Side-chain replacements in a minibinder against a Thermococci DUF473 protein

A tryptophan on a strand is the most distinctive residue of this site on the DUF473 domain-containing protein from Thermococci. The site also takes in a helix bearing both hydrophobic and charged side chains.

Target sequence: MELPLLSGITRRTLDSILRNPYRTIEIRSARNYLVLERVHEGDLIFLTYESLEDVTKGTEGIIAKVVRIERTHQRIPWEESDEREMSICRVQLRLVGLGRIIEIHEREGVTMVKVREMTHHEISMG

Starting binder, 69 residues: MLYRLLYVKPASKKVPNGFAETRDINDLTKAEAKAEKELKRPGVSVYVKVDGKFYKAEVVDGKDEFIKL

This is the structural model for those sequences.
């Protein structure tokens, strides 16, 4: 299955998704925000701890269904005299499974990954 | 037609990974003018989403153009 990639997701965040069947996460990075502009409620996505630069075939991560997307803004100081509005995507996820990347490609400026779902035994043994 | 401009800002001390800022504009001429203004800022990239399609705004011969991705 081919999925949009969210990279650089902290281990704490990934662990929280594994423990809670419906978890809301907050995406603040520009790269992941741009990925999420292509995503709709009901879509599957792939989340990994690895930074985008380190993602390769064999990289493991979480397959999740997007239950809800909420976009908001936070005012931040930018340069000495300016204030900007940082875009934030809050995404409620339902865990589908764990997966391993088998292919990586770019589509319309966004990294897409083909993944194979992993069994719990597979993940425990490495 | 709704043009969603996405400004990708470079890393700074306050936001180490950079960030995105978005604006929804219902007019092509206004969208182009806003994109041009943002492209003048150092290190800023501008993307445009319209009608389910994605573009990158770039300056070509002194004018901004929306290049399909």
């Amino acid at each position: 299955m081919e999925l949009p990639l969210l990279s650089g997701i902290t281990r704490r965040t990934l662990d929280s998704i594994l423990r809670n069947p419906y978890r809301t996460i907050e995406i603040r990075s520009a790269r992941n925000y741009l990925v999420l502009e292509r995503v709709h409620e009901g879509d599957l996505i792939f989340l990994t701890y690895e930074s985008l630069e380190d993602v390769t075939k064999g990289t493991e991560g979480i397959i999740a269904k997007v239950v809800r997307i909420e976009r908001t803004h936070q005012r931040i100081p930018w340069e000495e005299s300016d204030e900007r509005e940082m875009s934030i995507c809050r995404v409620q996820l339902r865990l589908v499974g764990l997966g391993r990347i088998i292919e990586i490609h770019e589509r319309e400026g966004v990294t897409m990954v083909k993944v194979r779902e992993m069994t719990h035994h597979e993940i425990s043994m490495g | 037609m709704l043009y969603r401009l996405l400004y990708v800002k470079p890393a700074s001390k306050k936001v180490p990974n950079g960030f995105a800022e978005t604006r929804d504009i219902n007019d092509l001429t206004k969208a182009e003018a806003k994109a041009e203004k943002e492209l003048k800022r150092p290190g800023v990239s501008v993307y445009v989403k319209v009608d389910g399609k994605f573009y990158k705004a770039e300056v070509v011969d002194g004018k901004d153009e929306f290049i399909k991705l």

The structures here are computed, and every effect on binding comes from calculation rather than experiment. Each design is built on the best one so far, called the reference, and compared with it.

1. L69A trims the binder's last residue, a loop leucine resting against target E108. The predicted binding outcome, relative to the starting reference, is a loss. Alanine still reaches E108, but binder L6 and V8 lose contact with target Y33 and A30, respectively, so the longer side chain may help seat the binder.

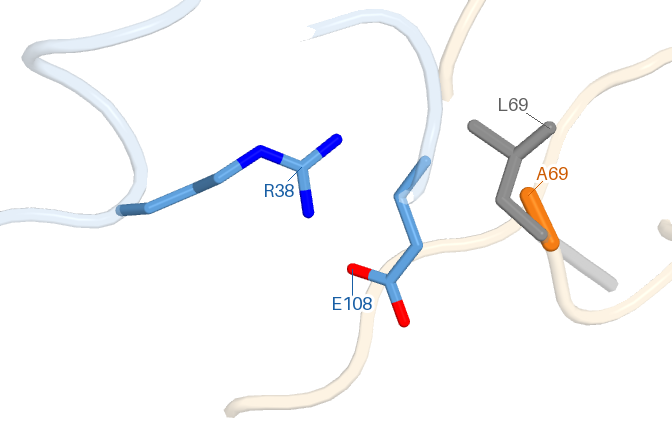
L69A beside target R38 and E108, with the old side chain in gray, the new one in orange and target residues in blue. Dashes in these pictures mark polar contacts in a single prediction; the discussion ignores those that don't recur across predictions.

2. E21H replaces a second-strand glutamate that lies against target R84 and E85, forming a salt bridge with R84 and a hydrogen bond to the E85 backbone. The variant is predicted to bind far worse. No reliable pose emerges, so the lost charge pairing is only a plausible cause.

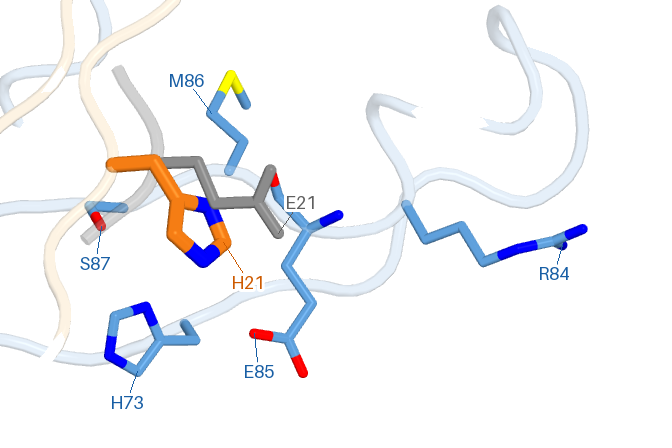
E21H with target H73, R84, E85, M86 and S87.

3. A20P alters the neighbouring alanine, which touches target A30 and Y33 and pairs backbone to backbone with target S87. Its modelled binding is much weaker than that of the reference. The complex cannot be placed with confidence, but proline lacks an amide hydrogen and fits strands poorly, so it probably disrupts that pairing.

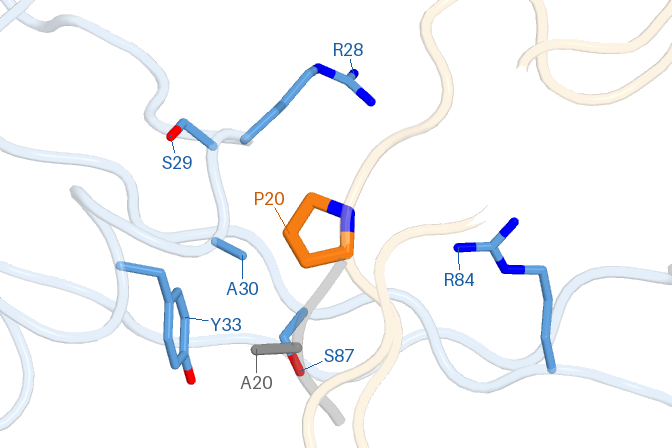
A20P among target residues including A30, Y33 and S87.

4. F19L puts leucine in place of the second-strand phenylalanine nestled among target I76, W78, R84 and M86. In the prediction, this seems to hurt binding badly. Where the binder would sit is uncertain, though leucine presumably cannot cover the same surface as a broad, flat ring.

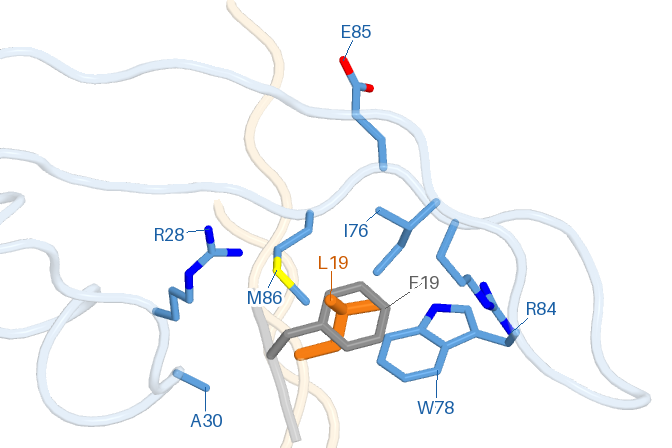
F19L with nearby target residues, including I76, W78, R84 and M86.

5. A20V enlarges the alanine that faces target A30 and Y33 and pairs with target S87. Interaction with the target is expected to be favoured. Valine keeps these contacts, reaches target L34 and adds a hydrogen bond from its backbone to S87, although binder L6, V8 and S12 give up some packing. Its branched shape likely suits the strand while filling space against the target helix. A20V is carried forward.

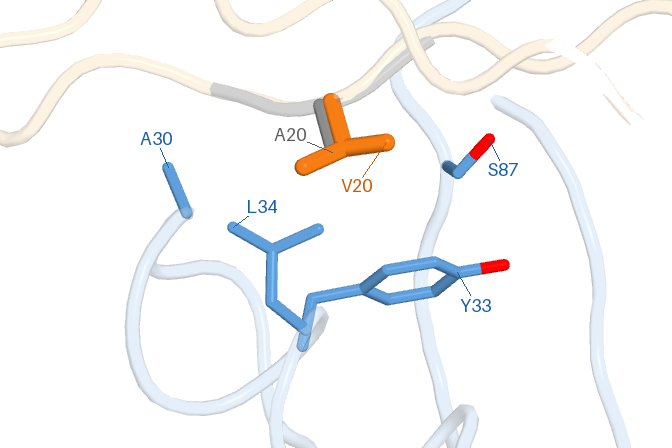
A20V with target A30, Y33, L34 and S87.

6. F19G removes the side chain that meets target I76, W78, R84 and M86. Against the new reference, the computed outcome is a large loss. Glycine only grazes the target, binder V20 loses the contacts it had added, and binder E21 loses its hydrogen bond to target E85. Binder V15 now touches target W78, apparently a poor substitute for the ring.

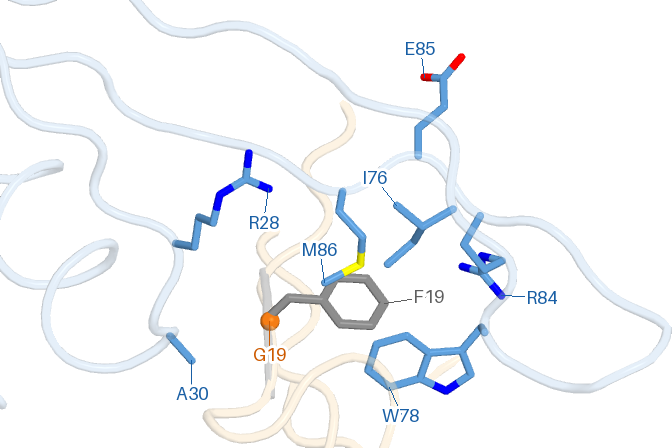
F19G with surrounding target residues, including R28, A30, W78 and M86.

7. L69F puts an aromatic ring on the terminal residue beside target E108. This design is predicted to bind worse. Phenylalanine finds no lasting contact, perhaps because the rigid ring fits poorly there, and a new backbone hydrogen bond between binder N17 and target A30 does not appear to compensate.

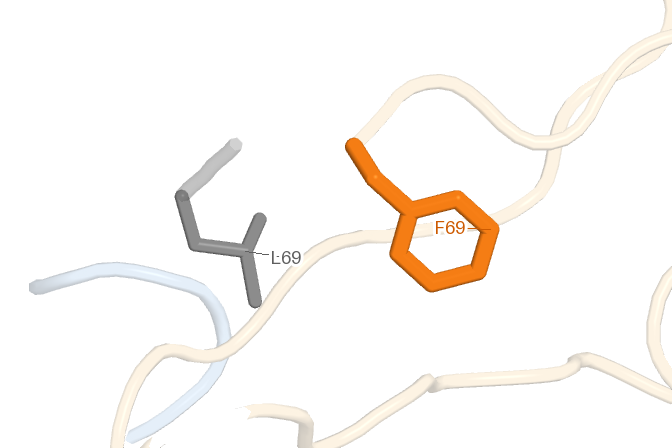
L69F, with the old binder laid onto the new pose and no target residue near enough to draw.

8. Y47D exchanges a third-strand tyrosine lying against target L34 for a short acid. Modelled binding is far weaker than that of the reference. Aspartate hardly reaches L34, although the backbone bond from binder N17 to target A30 appears again. The likely cost is lost packing, together with a charge that has no partner on the target.

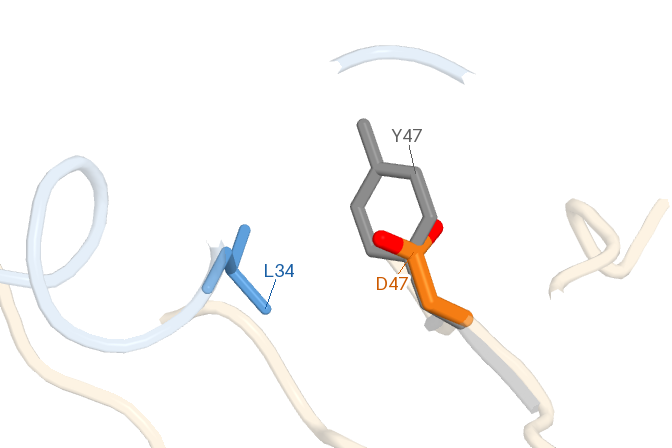
Y47D next to target L34.

9. K9L and V20M come together. Binder K9, on the first strand, touches target W78 near the like charge of target R84, while binder V20 meets target A30, Y33, L34 and S87. The pair seems neutral for predicted binding. Leucine contacts W78 and R84, and methionine keeps valine's packing partners but loses a hydrogen bond to S87. Packing also shifts at binder L6, V8 and S12. The replacements could each be neutral or could cancel out, and neither is kept.

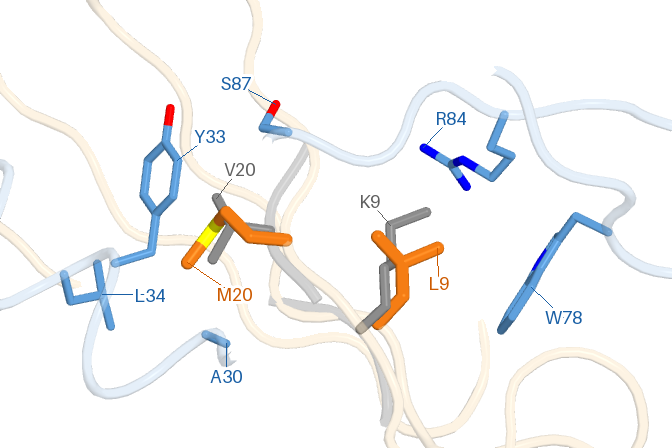
V20M and K9L with target A30, Y33, L34, W78, R84 and S87.

10. L69M gives the terminal position, next to target E108, a more flexible side chain. Interaction with the target is expected to be essentially unaffected. Methionine preserves the contact, suggesting that a nonaromatic chain of about leucine's size is enough. The reference keeps leucine.

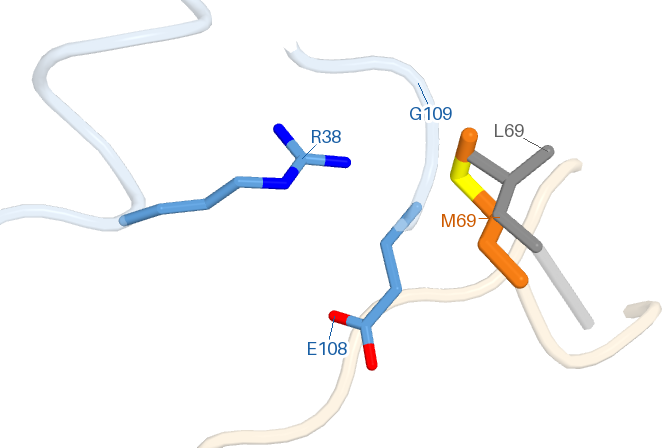
L69M with target R38, E108 and G109.

11. K49Y replaces a third-strand lysine that holds target E37 through a salt bridge and a hydrogen bond to its backbone. The predicted outcome is a large loss. There is no trustworthy pose to inspect, but tyrosine cannot supply the positive charge, and its bulk may be hard to accommodate.

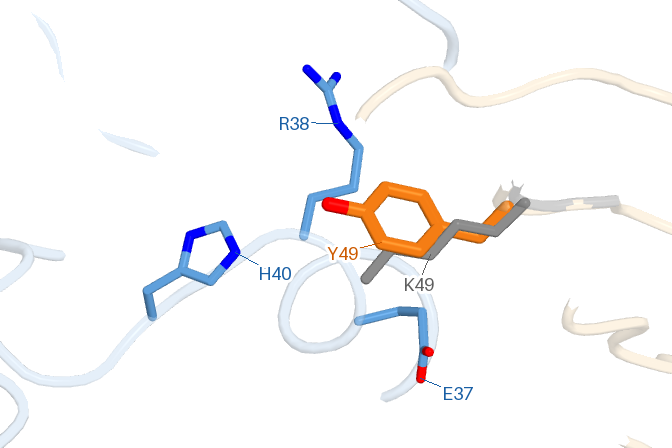
K49Y with target E37, R38 and H40.

12. Y47E places glutamate where the binder's tyrosine leans on target L34. The variant is predicted to bind far better. Glutamate retains the L34 packing and forms a salt bridge with target R38, while binder N17 bonds to the backbone of target A30. That bond also appears with Y47D, so the likelier explanation is glutamate's extra methylene, which lets it reach both L34 and R38. Y47E joins A20V in the reference.

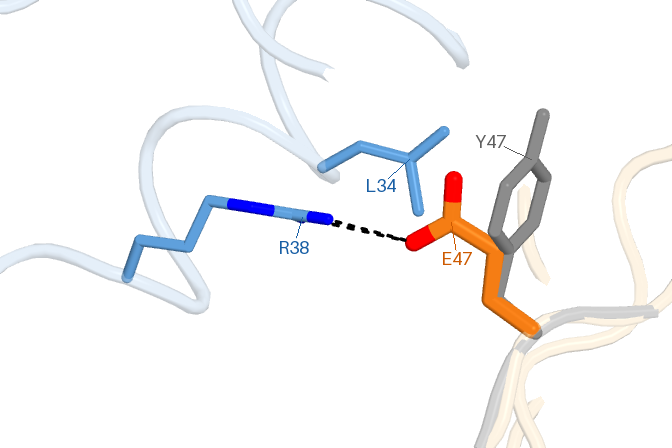
Y47E with target L34 and R38.

13. N17Q lengthens a binder loop residue that now touches target S29 and shares a backbone hydrogen bond with target A30. Computed binding is much weaker than that of the reference, and no dependable pose shows why. Asparagine adopts turn geometries less accessible to glutamine, so the shape of the loop may be at stake.

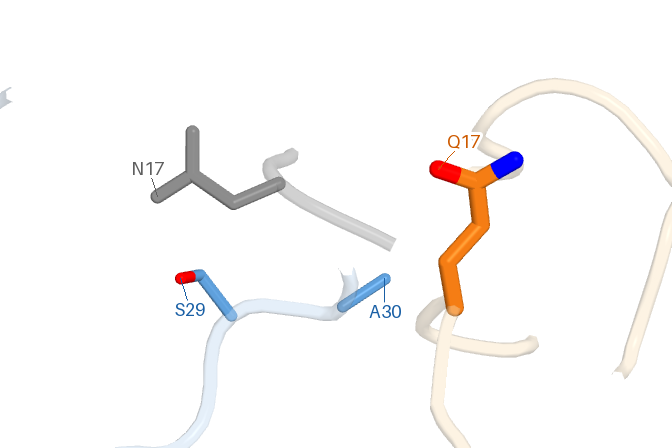
N17Q laid onto the earlier design's pose, with target S29 and A30.

14. K9M is combined with E32K. Binder K9 lies against target W78 and close to target R84, whereas E32, on the binder's helix, has no stable target contact. Together they seem to help predicted binding. Methionine packs against both W78 and R84, binder S12 regains W78, and binder K32 makes no lasting contact either. Relief of charge repulsion is plausible, but the design containing K9L removes the same charge without a net gain, and neither replacement here is tested alone. Both are carried forward.

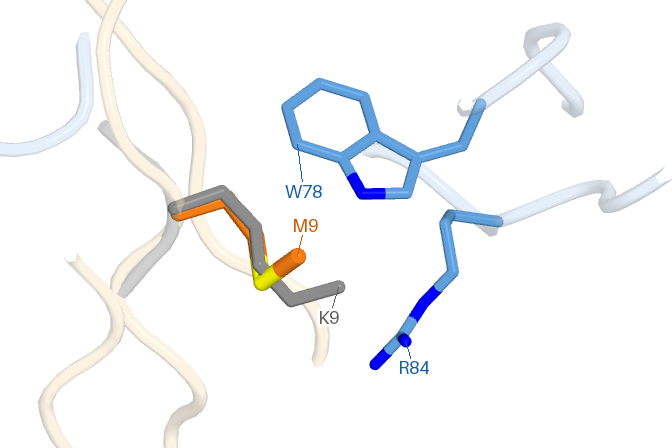
K9M with target W78 and R84.

15. T22S takes a methyl group from a second-strand threonine that, in the reference, touches target Y33 and hydrogen-bonds to target H73. The interaction is expected to be about unchanged. Serine gives up both contacts while its backbone bonds to target S87, possibly an even trade. Threonine stays.

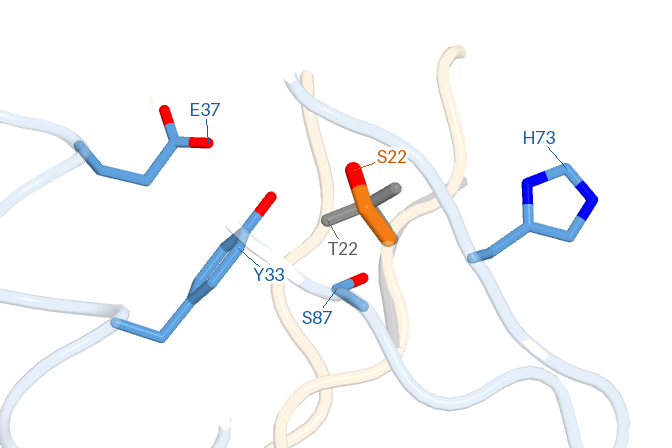
T22S with target Y33, E37, H73 and S87.

16. F54Y adds a hydroxyl to the fourth-strand ring lying across target E37 and R38. The computed outcome is a wash. Tyrosine keeps the packing and hydrogen-bonds to the side chain and backbone of E37, but binder K49 loses its own bond to that backbone, which may offset the benefit. Phenylalanine stays.

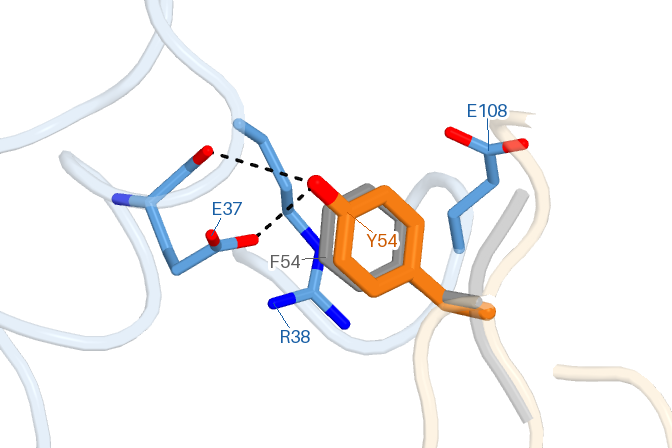
F54Y with target E37, R38 and E108.

17. F19R brings a positive charge to the binder position surrounded by target I76, W78, R84 and M86. This design is predicted to bind worse. Arginine retains I76 and M86 and bonds to the backbone of target E85, but it loses W78 and sits near the like charge of R84. Binder M9, S12 and R41 also lose contacts, while binder T22 gains one. Its long chain may replace part of the ring's packing, which would explain a milder setback than with leucine or glycine.

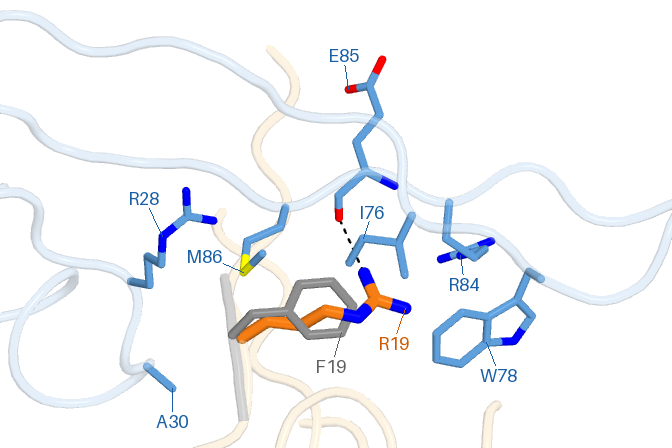
F19R among target residues including I76, W78, R84, E85 and M86.

The best overall is design 14, which carries K9M, A20V, E32K and Y47E. Its interface is modelled with confidence, and it is predicted to bind far better than the start.

Final binder: MLYRLLYVMPASKKVPNGFVETRDINDLTKAKAKAEKELKRPGVSVEVKVDGKFYKAEVVDGKDEFIKL

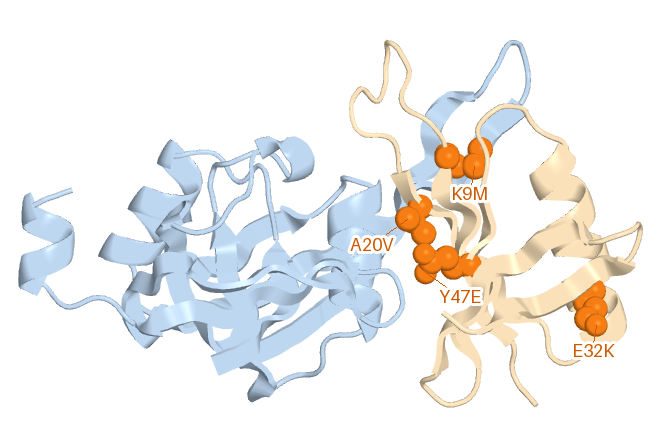
The final complex, with the target in pale blue, the binder in pale orange and the side chains that differ from the start as orange spheres.

For this target, the predictions favour a binder whose second strand pairs with target S87 and presents three kinds of side chain: an aromatic F19 for the patch around target W78, a branched hydrophobic V20 for target A30, Y33 and L34, and an acidic E21 for target R84. Along the target helix, they favour complementary charges with enough reach, with binder E47 meeting target R38 and binder K49 meeting target E37. They also prefer asparagine at binder position 17 and leucine or methionine at 69, while binder M9 and K32 are supported only as a pair.

On the binder, serine at 22 and tyrosine at 54 appear to be tolerated. The predictions argue against leucine, glycine or arginine at 19, proline at 20, histidine at 21, aspartate at 47, tyrosine at 49, glutamine at 17, and alanine or phenylalanine at 69.